Mutating a nanobody against a ribonuclease III domain

A tyrosine in a loop rich in asparagine and serine marks this site on the ribonuclease III domain-containing protein of [Mycoplasma] cavipharyngis. Nearby helices contribute a leucine and another tyrosine. The binder was a 124-residue nanobody, numbered here sequentially along its chain. All structures and changes in binding came from computation, and none was measured.

Target sequence: MNVTQKLRNFLNNLGLHHPNNLNYYLQAITHSSYTNEINSNYPSYDRLEFLGDDLVKKIISEHLFRLPNNLSEGDMSENMNKLIQESLIAKFAREIKLDQQILVGKSIQSLSYKTLSHCFKALIAAIYLDQKGEDFVRELINKTLLTRI

Starting nanobody: QVQLVESGGGLVQAGGSLRLSCAASRRTSNIYAMAWFRQAPGKEREFVAKIVSLDGSTTYGDSVKGRFTISRDKGKNTVYLQMDSLKPEDTAVYYCAADVTGRDGTGPEDYDYWGQGTQVTVSS

Predicted starting complex, target first:
């Protein structure tokens, strides 16, 4: 009952006031351990994470390219590698309180950097699909990952 | 896009039982919940039951609690409505509906896709 209300509150606090399809976001916060333990075939965030990984890299690489300091390809690669580290993405996942939303199985005692990082990327993909574009995705990445440049 | 196909309707005597089925035309990863509605002639479409795909939780309309049971096949997008202790008042066209956007409601406006319906007639 309250899963969709909790999720709407989270998105509203993130600044996303007009979600169109909450099911994208419900999928983005669903870890396979949760569905496995209740024998559900509801999709986990895995496919969304696949898409979100590419979206994050595309947005970061475009940002690095447009910086006025004219970074070399080597510097761009070095900065990209720092920005996509699981520990850094996990840090921002916690800062936006995404860790409080993830549906995990009871056997999961703590959220790993990998789980948090993958859920963040899945959220990026969910926003992209729901909002039909990159505008909010760019805003979120600018406020989180790109603050470290 | 989801196509829904109901089956299992028919004529049954009061006190009897009937089982309706609803199958999605293809497997979809985005179905939040499946529901049954019914509509008797001259009346508005009435919520009967829903089942949430994530955890299998169910909700029933007041007029059918204790008599009807919604269930689903594990691993498929097929839902059932077991109707027991049927009454003439249960006579209606029964519709399957799918909530793919996660509205989590019991009104017809909360559902995105609808089947064409199956007639259930309960004789006295």

At the outset, the binder's Tyr32 in CDR1 lay against target Thr4 and Leu26, and its Leu54 in CDR2 against target Leu26, Tyr34 and Tyr42. Backbone hydrogen bonds linked the three CDRs to target Asn23, Ser40 and Leu22. Each candidate was made from the baseline, the best design up to that point, and compared with it.

Gly102Glu, in CDR3, was predicted to weaken binding greatly. The glycine had only grazed target Arg8 and Leu22. Glutamate might have paired with the arginine, but no reliable pose emerged to show what it did.

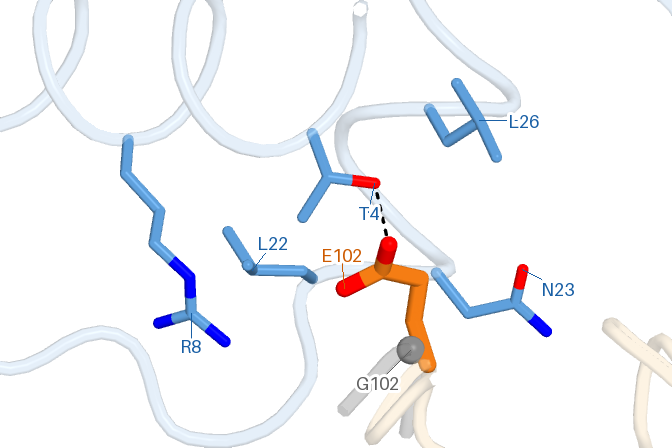
Gly102Glu near target Arg8, Leu22 and Asn23, with the old side chain gray, the new one orange and target residues blue. In every panel, a dashed line is a polar contact in that particular model; only those that persist from model to model count as bonds in the text.

Gly102Ile also ranked worse, though less severely. This uncharged, branched replacement left the pose uncertain too, suggesting that charge was not the only difficulty beside target Leu22.

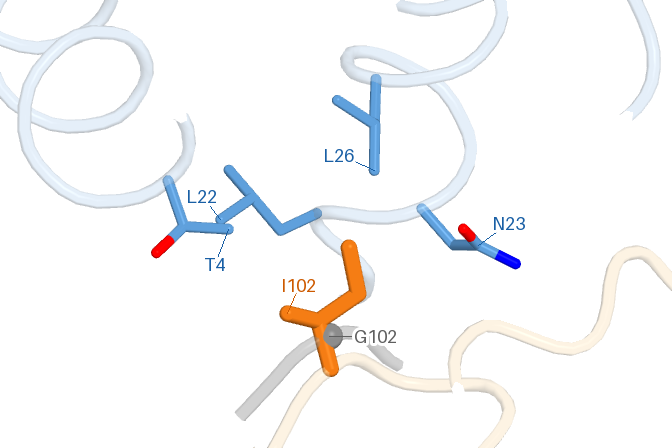
Gly102Ile with target Thr4, Leu22, Asn23 and Leu26.

Asp104Leu, further along CDR3, scored far below the baseline. The aspartate's slight contact with target Thr4 hardly explained so large a loss, and the leucine variant could not be placed with confidence.

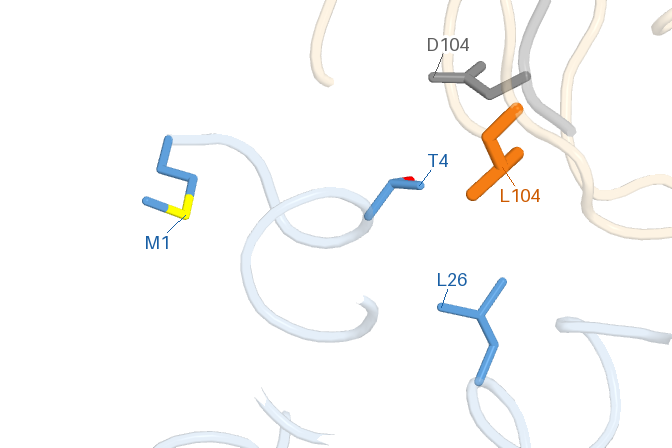
Asp104Leu with target Met1, Thr4 and Leu26.

Ser29Tyr/Leu54Phe/Val100Ile, spanning all three CDRs, ranked worse. Tyr29 gave up the serine's contact with target Pro43. Phe54 kept target Tyr34, Tyr42 and the backbone bond to Ser40, but exchanged Leu26 for Thr30 and Leu103. Ile100, like valine, only brushed target Asn21 and Asn23. No single mutation could be blamed.

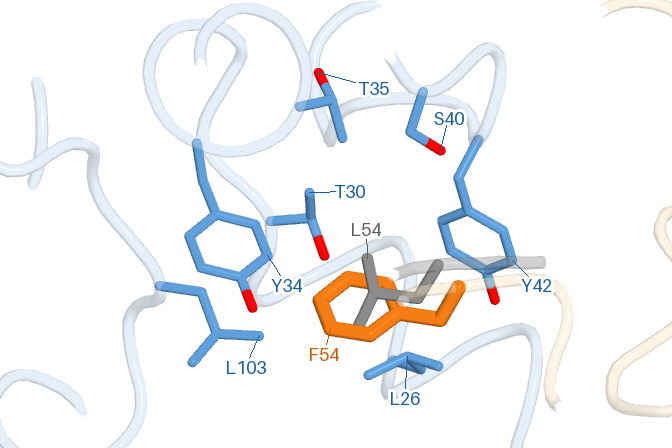
Leu54Phe among target Leu26, Thr30, Tyr34, Tyr42 and Leu103.

Gly102Trp was predicted to weaken binding. Unlike glycine, the indole spread across target Val3, Thr4, Leu7, Leu22, Asn23 and Leu26, but the binder's Tyr32 stopped packing against Thr4. The added bulk may have disturbed the existing fit more than its contacts repaid.

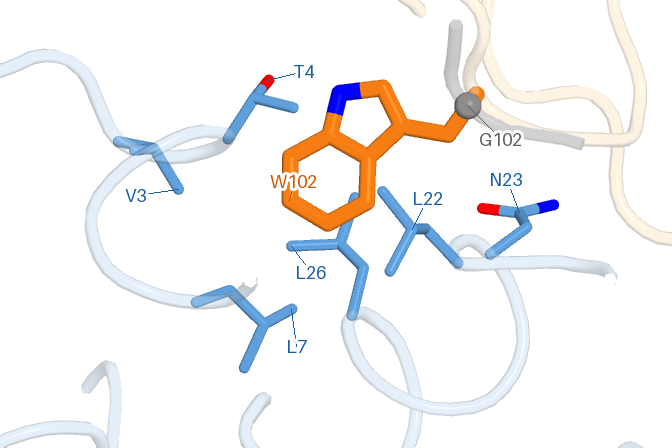
Gly102Trp with target Val3, Thr4, Leu7, Leu22, Asn23 and Leu26.

Asn30Arg, in CDR1, scored about level with the baseline and was not kept. The backbone hydrogen bond to target Asn23 survived, while the new positive charge lay near target Arg47 with no evident net cost.

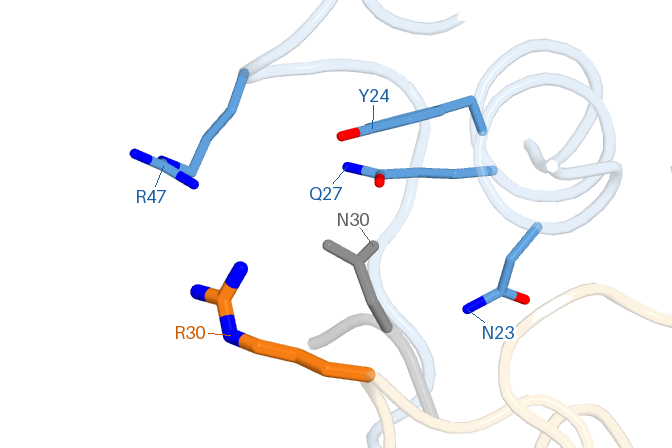
Asn30Arg with target Asn23, Gln27 and Arg47.

Tyr32Leu scored below the baseline. The tyrosine ring had covered target Thr4 and Leu26, and with leucine no dependable pose was found. Hydrophobicity alone was apparently insufficient here.

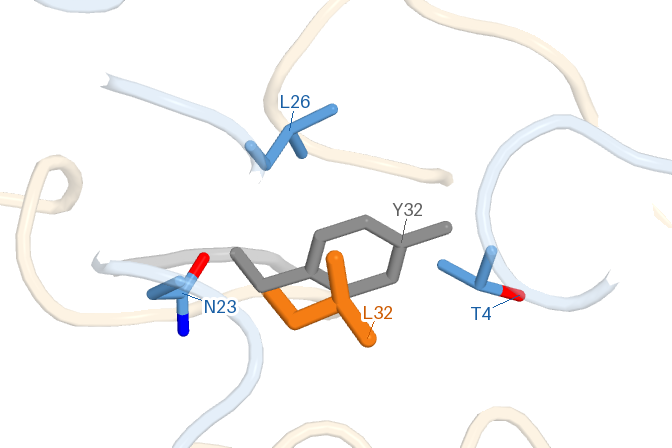
Tyr32Leu with target Thr4, Asn23 and Leu26.

Tyr32Phe was predicted to strengthen binding and became the baseline. Phenylalanine retained the contacts with target Thr4 and Leu26 and also packed against Asn23. Removing the hydroxyl probably let the ring sit more comfortably on this partly nonpolar surface.

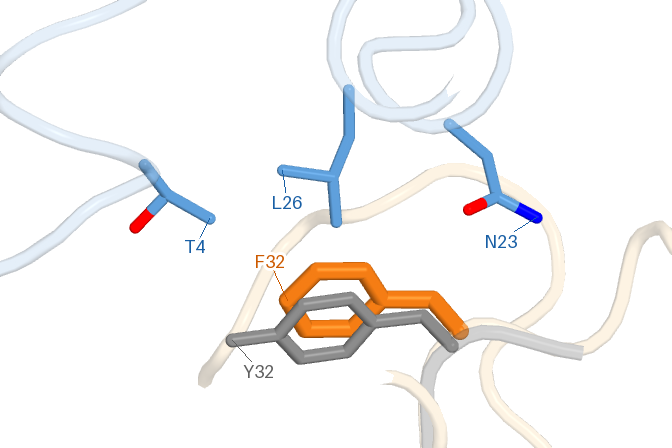
Tyr32Phe with target Thr4, Asn23 and Leu26.

Phe32Val ranked far worse than this new baseline. No trustworthy pose remained, plausibly because a short, branched side chain could not span target Thr4, Asn23 and Leu26 as the ring had.

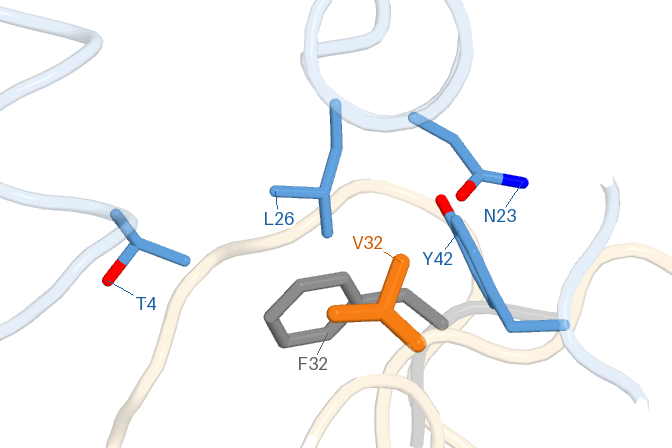
Phe32Val with target Thr4, Asn23, Leu26 and Tyr42.

Ile31Trp, at the neighboring CDR1 position, scored above the baseline and was carried forward. Both side chains made only glancing contact with target Asn23 and Tyr42. Elsewhere, the binder's Ser29 gained packing against target Asn41 and its Thr101 a backbone bond to Asn23, while Phe32 lost its packing on Asn23. The benefit may therefore have come indirectly, through the seating of the loops.

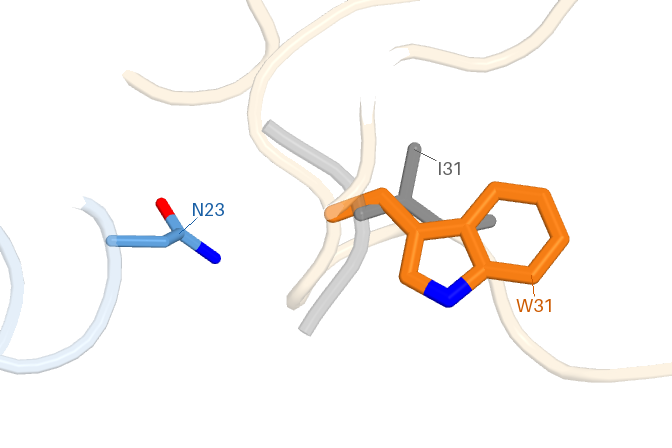
Ile31Trp beside target Asn23.

Asn30Gly ranked better and was also retained. The asparagine had by then been resting on target Pro43. Glycine lost that contact but kept the backbone bond to Asn23, and the binder's framework Lys74 gained a hydrogen bond to the backbone of target Asn39 and packing against Asn41. Glycine's flexibility perhaps allowed a closer approach to this loop.

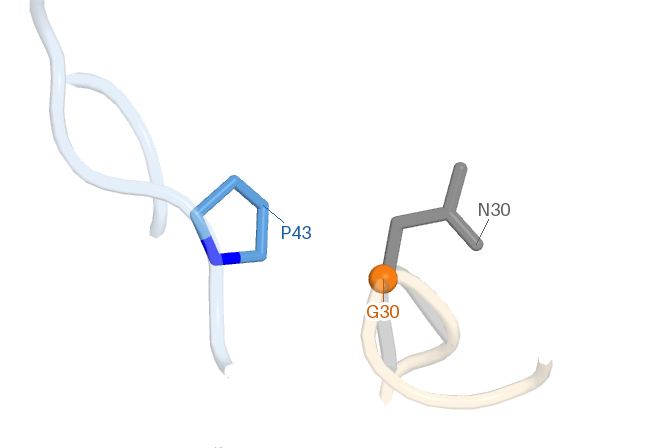
Asn30Gly beside target Pro43.

Phe32Ser was predicted to weaken binding sharply. A hydrogen bond to target Asn23 replaced the ring's packing on Thr4, Asn23 and Leu26. The binder's Thr101 lost its backbone bond to Asn23, and its Asp104 switched hydrogen-bond partners from target Thr4 to Asn2. A small polar group seemed a poor substitute for the aromatic surface.

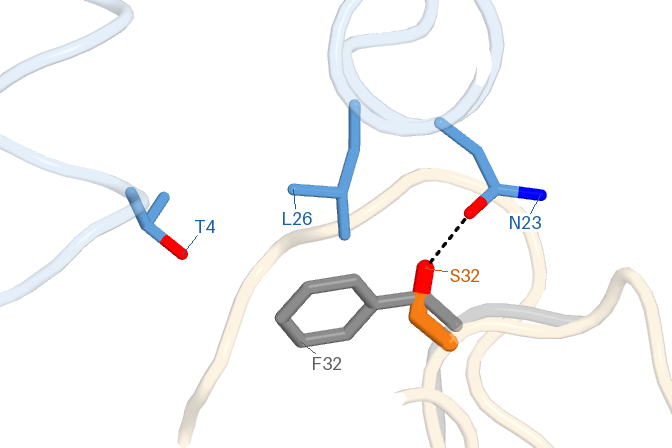
Phe32Ser with target Thr4, Asn23 and Leu26.

Ser53Trp, in CDR2, fell below the baseline. Serine had packed against target Tyr42 and made a backbone hydrogen bond to Ser40. Tryptophan traded both for a hydrogen bond to Asn41, and the binder's Lys74 lost contacts with target Asn39, suggesting that the indole was too large for this loop.

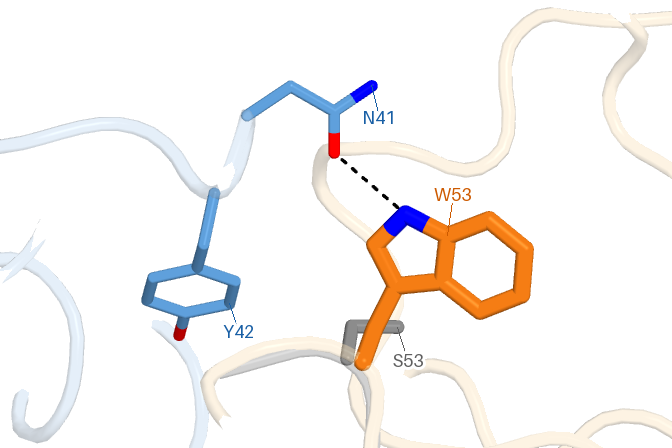
Ser53Trp with target Asn41 and Tyr42.

Ser53Gly likewise ranked worse. The backbone bond to target Ser40 persisted, but the packing on Tyr42 disappeared, as did that of the binder's Lys74 on target Asn41. The position appeared to need a side chain, albeit a small one.

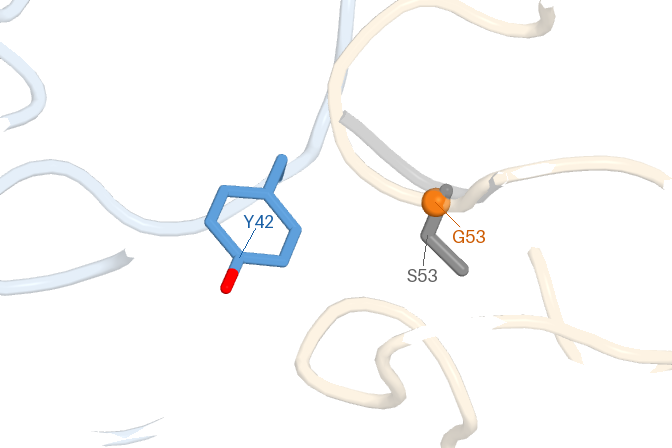
Ser53Gly beside target Tyr42.

Ser29Asn/Val52Ile/Gly102Ala was predicted to strengthen binding, and all three mutations entered the baseline. Asn29 kept the serine's packing against target Asn41 and added a hydrogen bond to its backbone. Ile52, like valine, had no consistent target contact. Ala102 packed against target Leu22 and Asn23, which glycine had merely skimmed. The longer amide and the added methyl were both plausible contributors, but neither was tested alone.

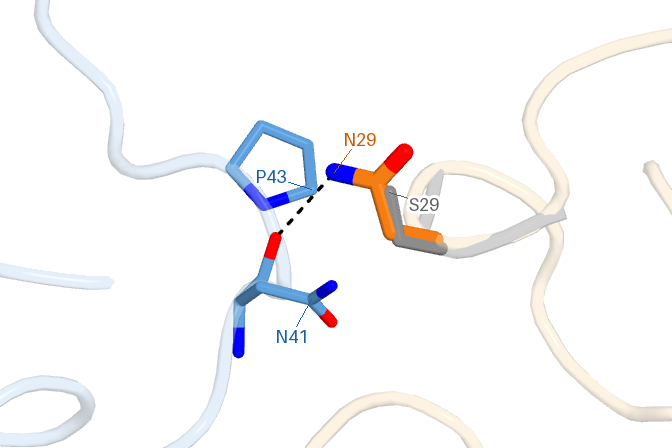
Ser29Asn with target Asn41 and Pro43.

Val100Pro, in CDR3, left predicted binding essentially unchanged and was not adopted. Proline preserved the valine's backbone hydrogen bond to target Asn23, consistent with a position that contributed mainly through its main chain.

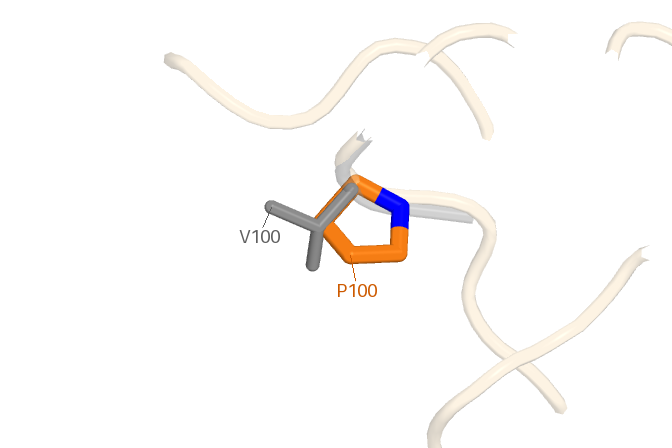
Val100Pro, with no target residue close enough to be drawn.

Ile52Asp scored below the baseline. Neither residue touched the target steadily, yet the binder's Lys74 lost its backbone bond and packing with target Asn41. A charge in place of a hydrophobic side chain may have unsettled CDR2 and the adjacent framework.

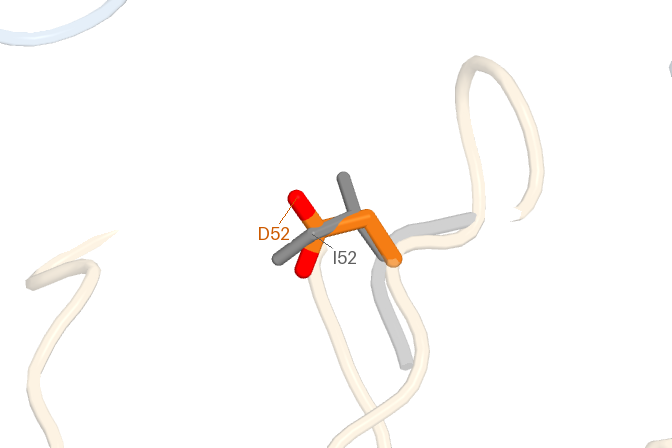
Ile52Asp, with no target residue near enough to be shown.

Ser53Trp, tried on this later baseline, again ranked worse. A hydrogen bond to target Asn41 once more replaced the serine's contacts with Ser40 and Tyr42, and the binder's Lys74 lost its hydrogen bond to target Asn39.

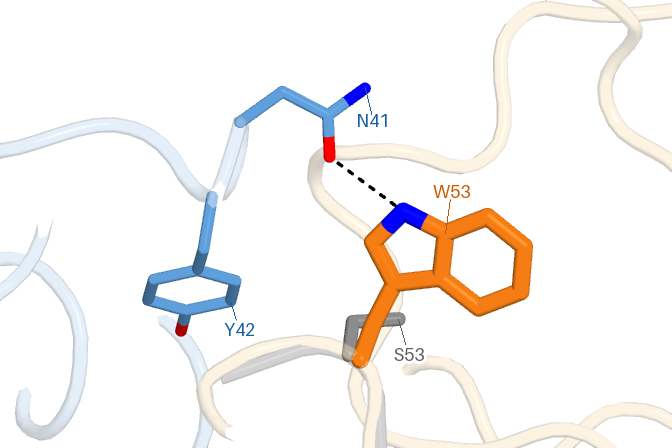
Ser53Trp on the later baseline, with target Asn41 and Tyr42.

The best design carried Ser29Asn/Asn30Gly/Ile31Trp/Tyr32Phe/Val52Ile/Gly102Ala. It ranked far better than the starting nanobody, and its interface was predicted with confidence.

Final nanobody: QVQLVESGGGLVQAGGSLRLSCAASRRTNGWFAMAWFRQAPGKEREFVAKIISLDGSTTYGDSVKGRFTISRDKGKNTVYLQMDSLKPEDTAVYYCAADVTARDGTGPEDYDYWGQGTQVTVSS

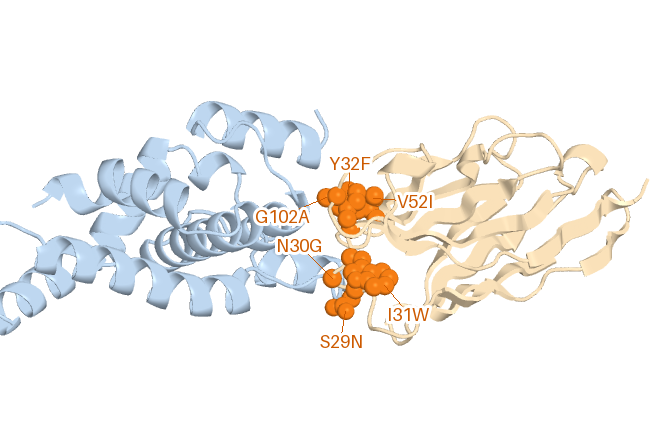
The final complex, with the target pale blue, the binder pale orange and the side chains that differ from the start as orange spheres.

For this target, the predictions favored an aromatic ring at binder position 32, preferably phenylalanine, over target Thr4 and Leu26. Beside it, binder Leu54 covered target Leu26, Tyr34 and Tyr42, although its replacement was never tested alone. Serine suited binder position 53, meeting target Tyr42 while bonding through the backbone to Ser40. The polar target loop from Asn39 to Asn41 was served by the hydrogen bonds of binder Asn29 and Lys74, and target Thr4 by binder Asp104. Target Leu22 and Asn23 were held by backbone bonds from binder positions 30, 100 and 101. Glycine was preferred at 30, tryptophan at 31 and a hydrophobic residue at 52, all probably for indirect reasons, and a small residue at 102.

The predictions argued against leucine, valine or serine at binder position 32, tryptophan or glycine at 53, aspartate at 52, leucine at 104, and bulky or acidic side chains at 102. Overall they favored modest side chains and backbone hydrogen bonds arranged around a compact hydrophobic center.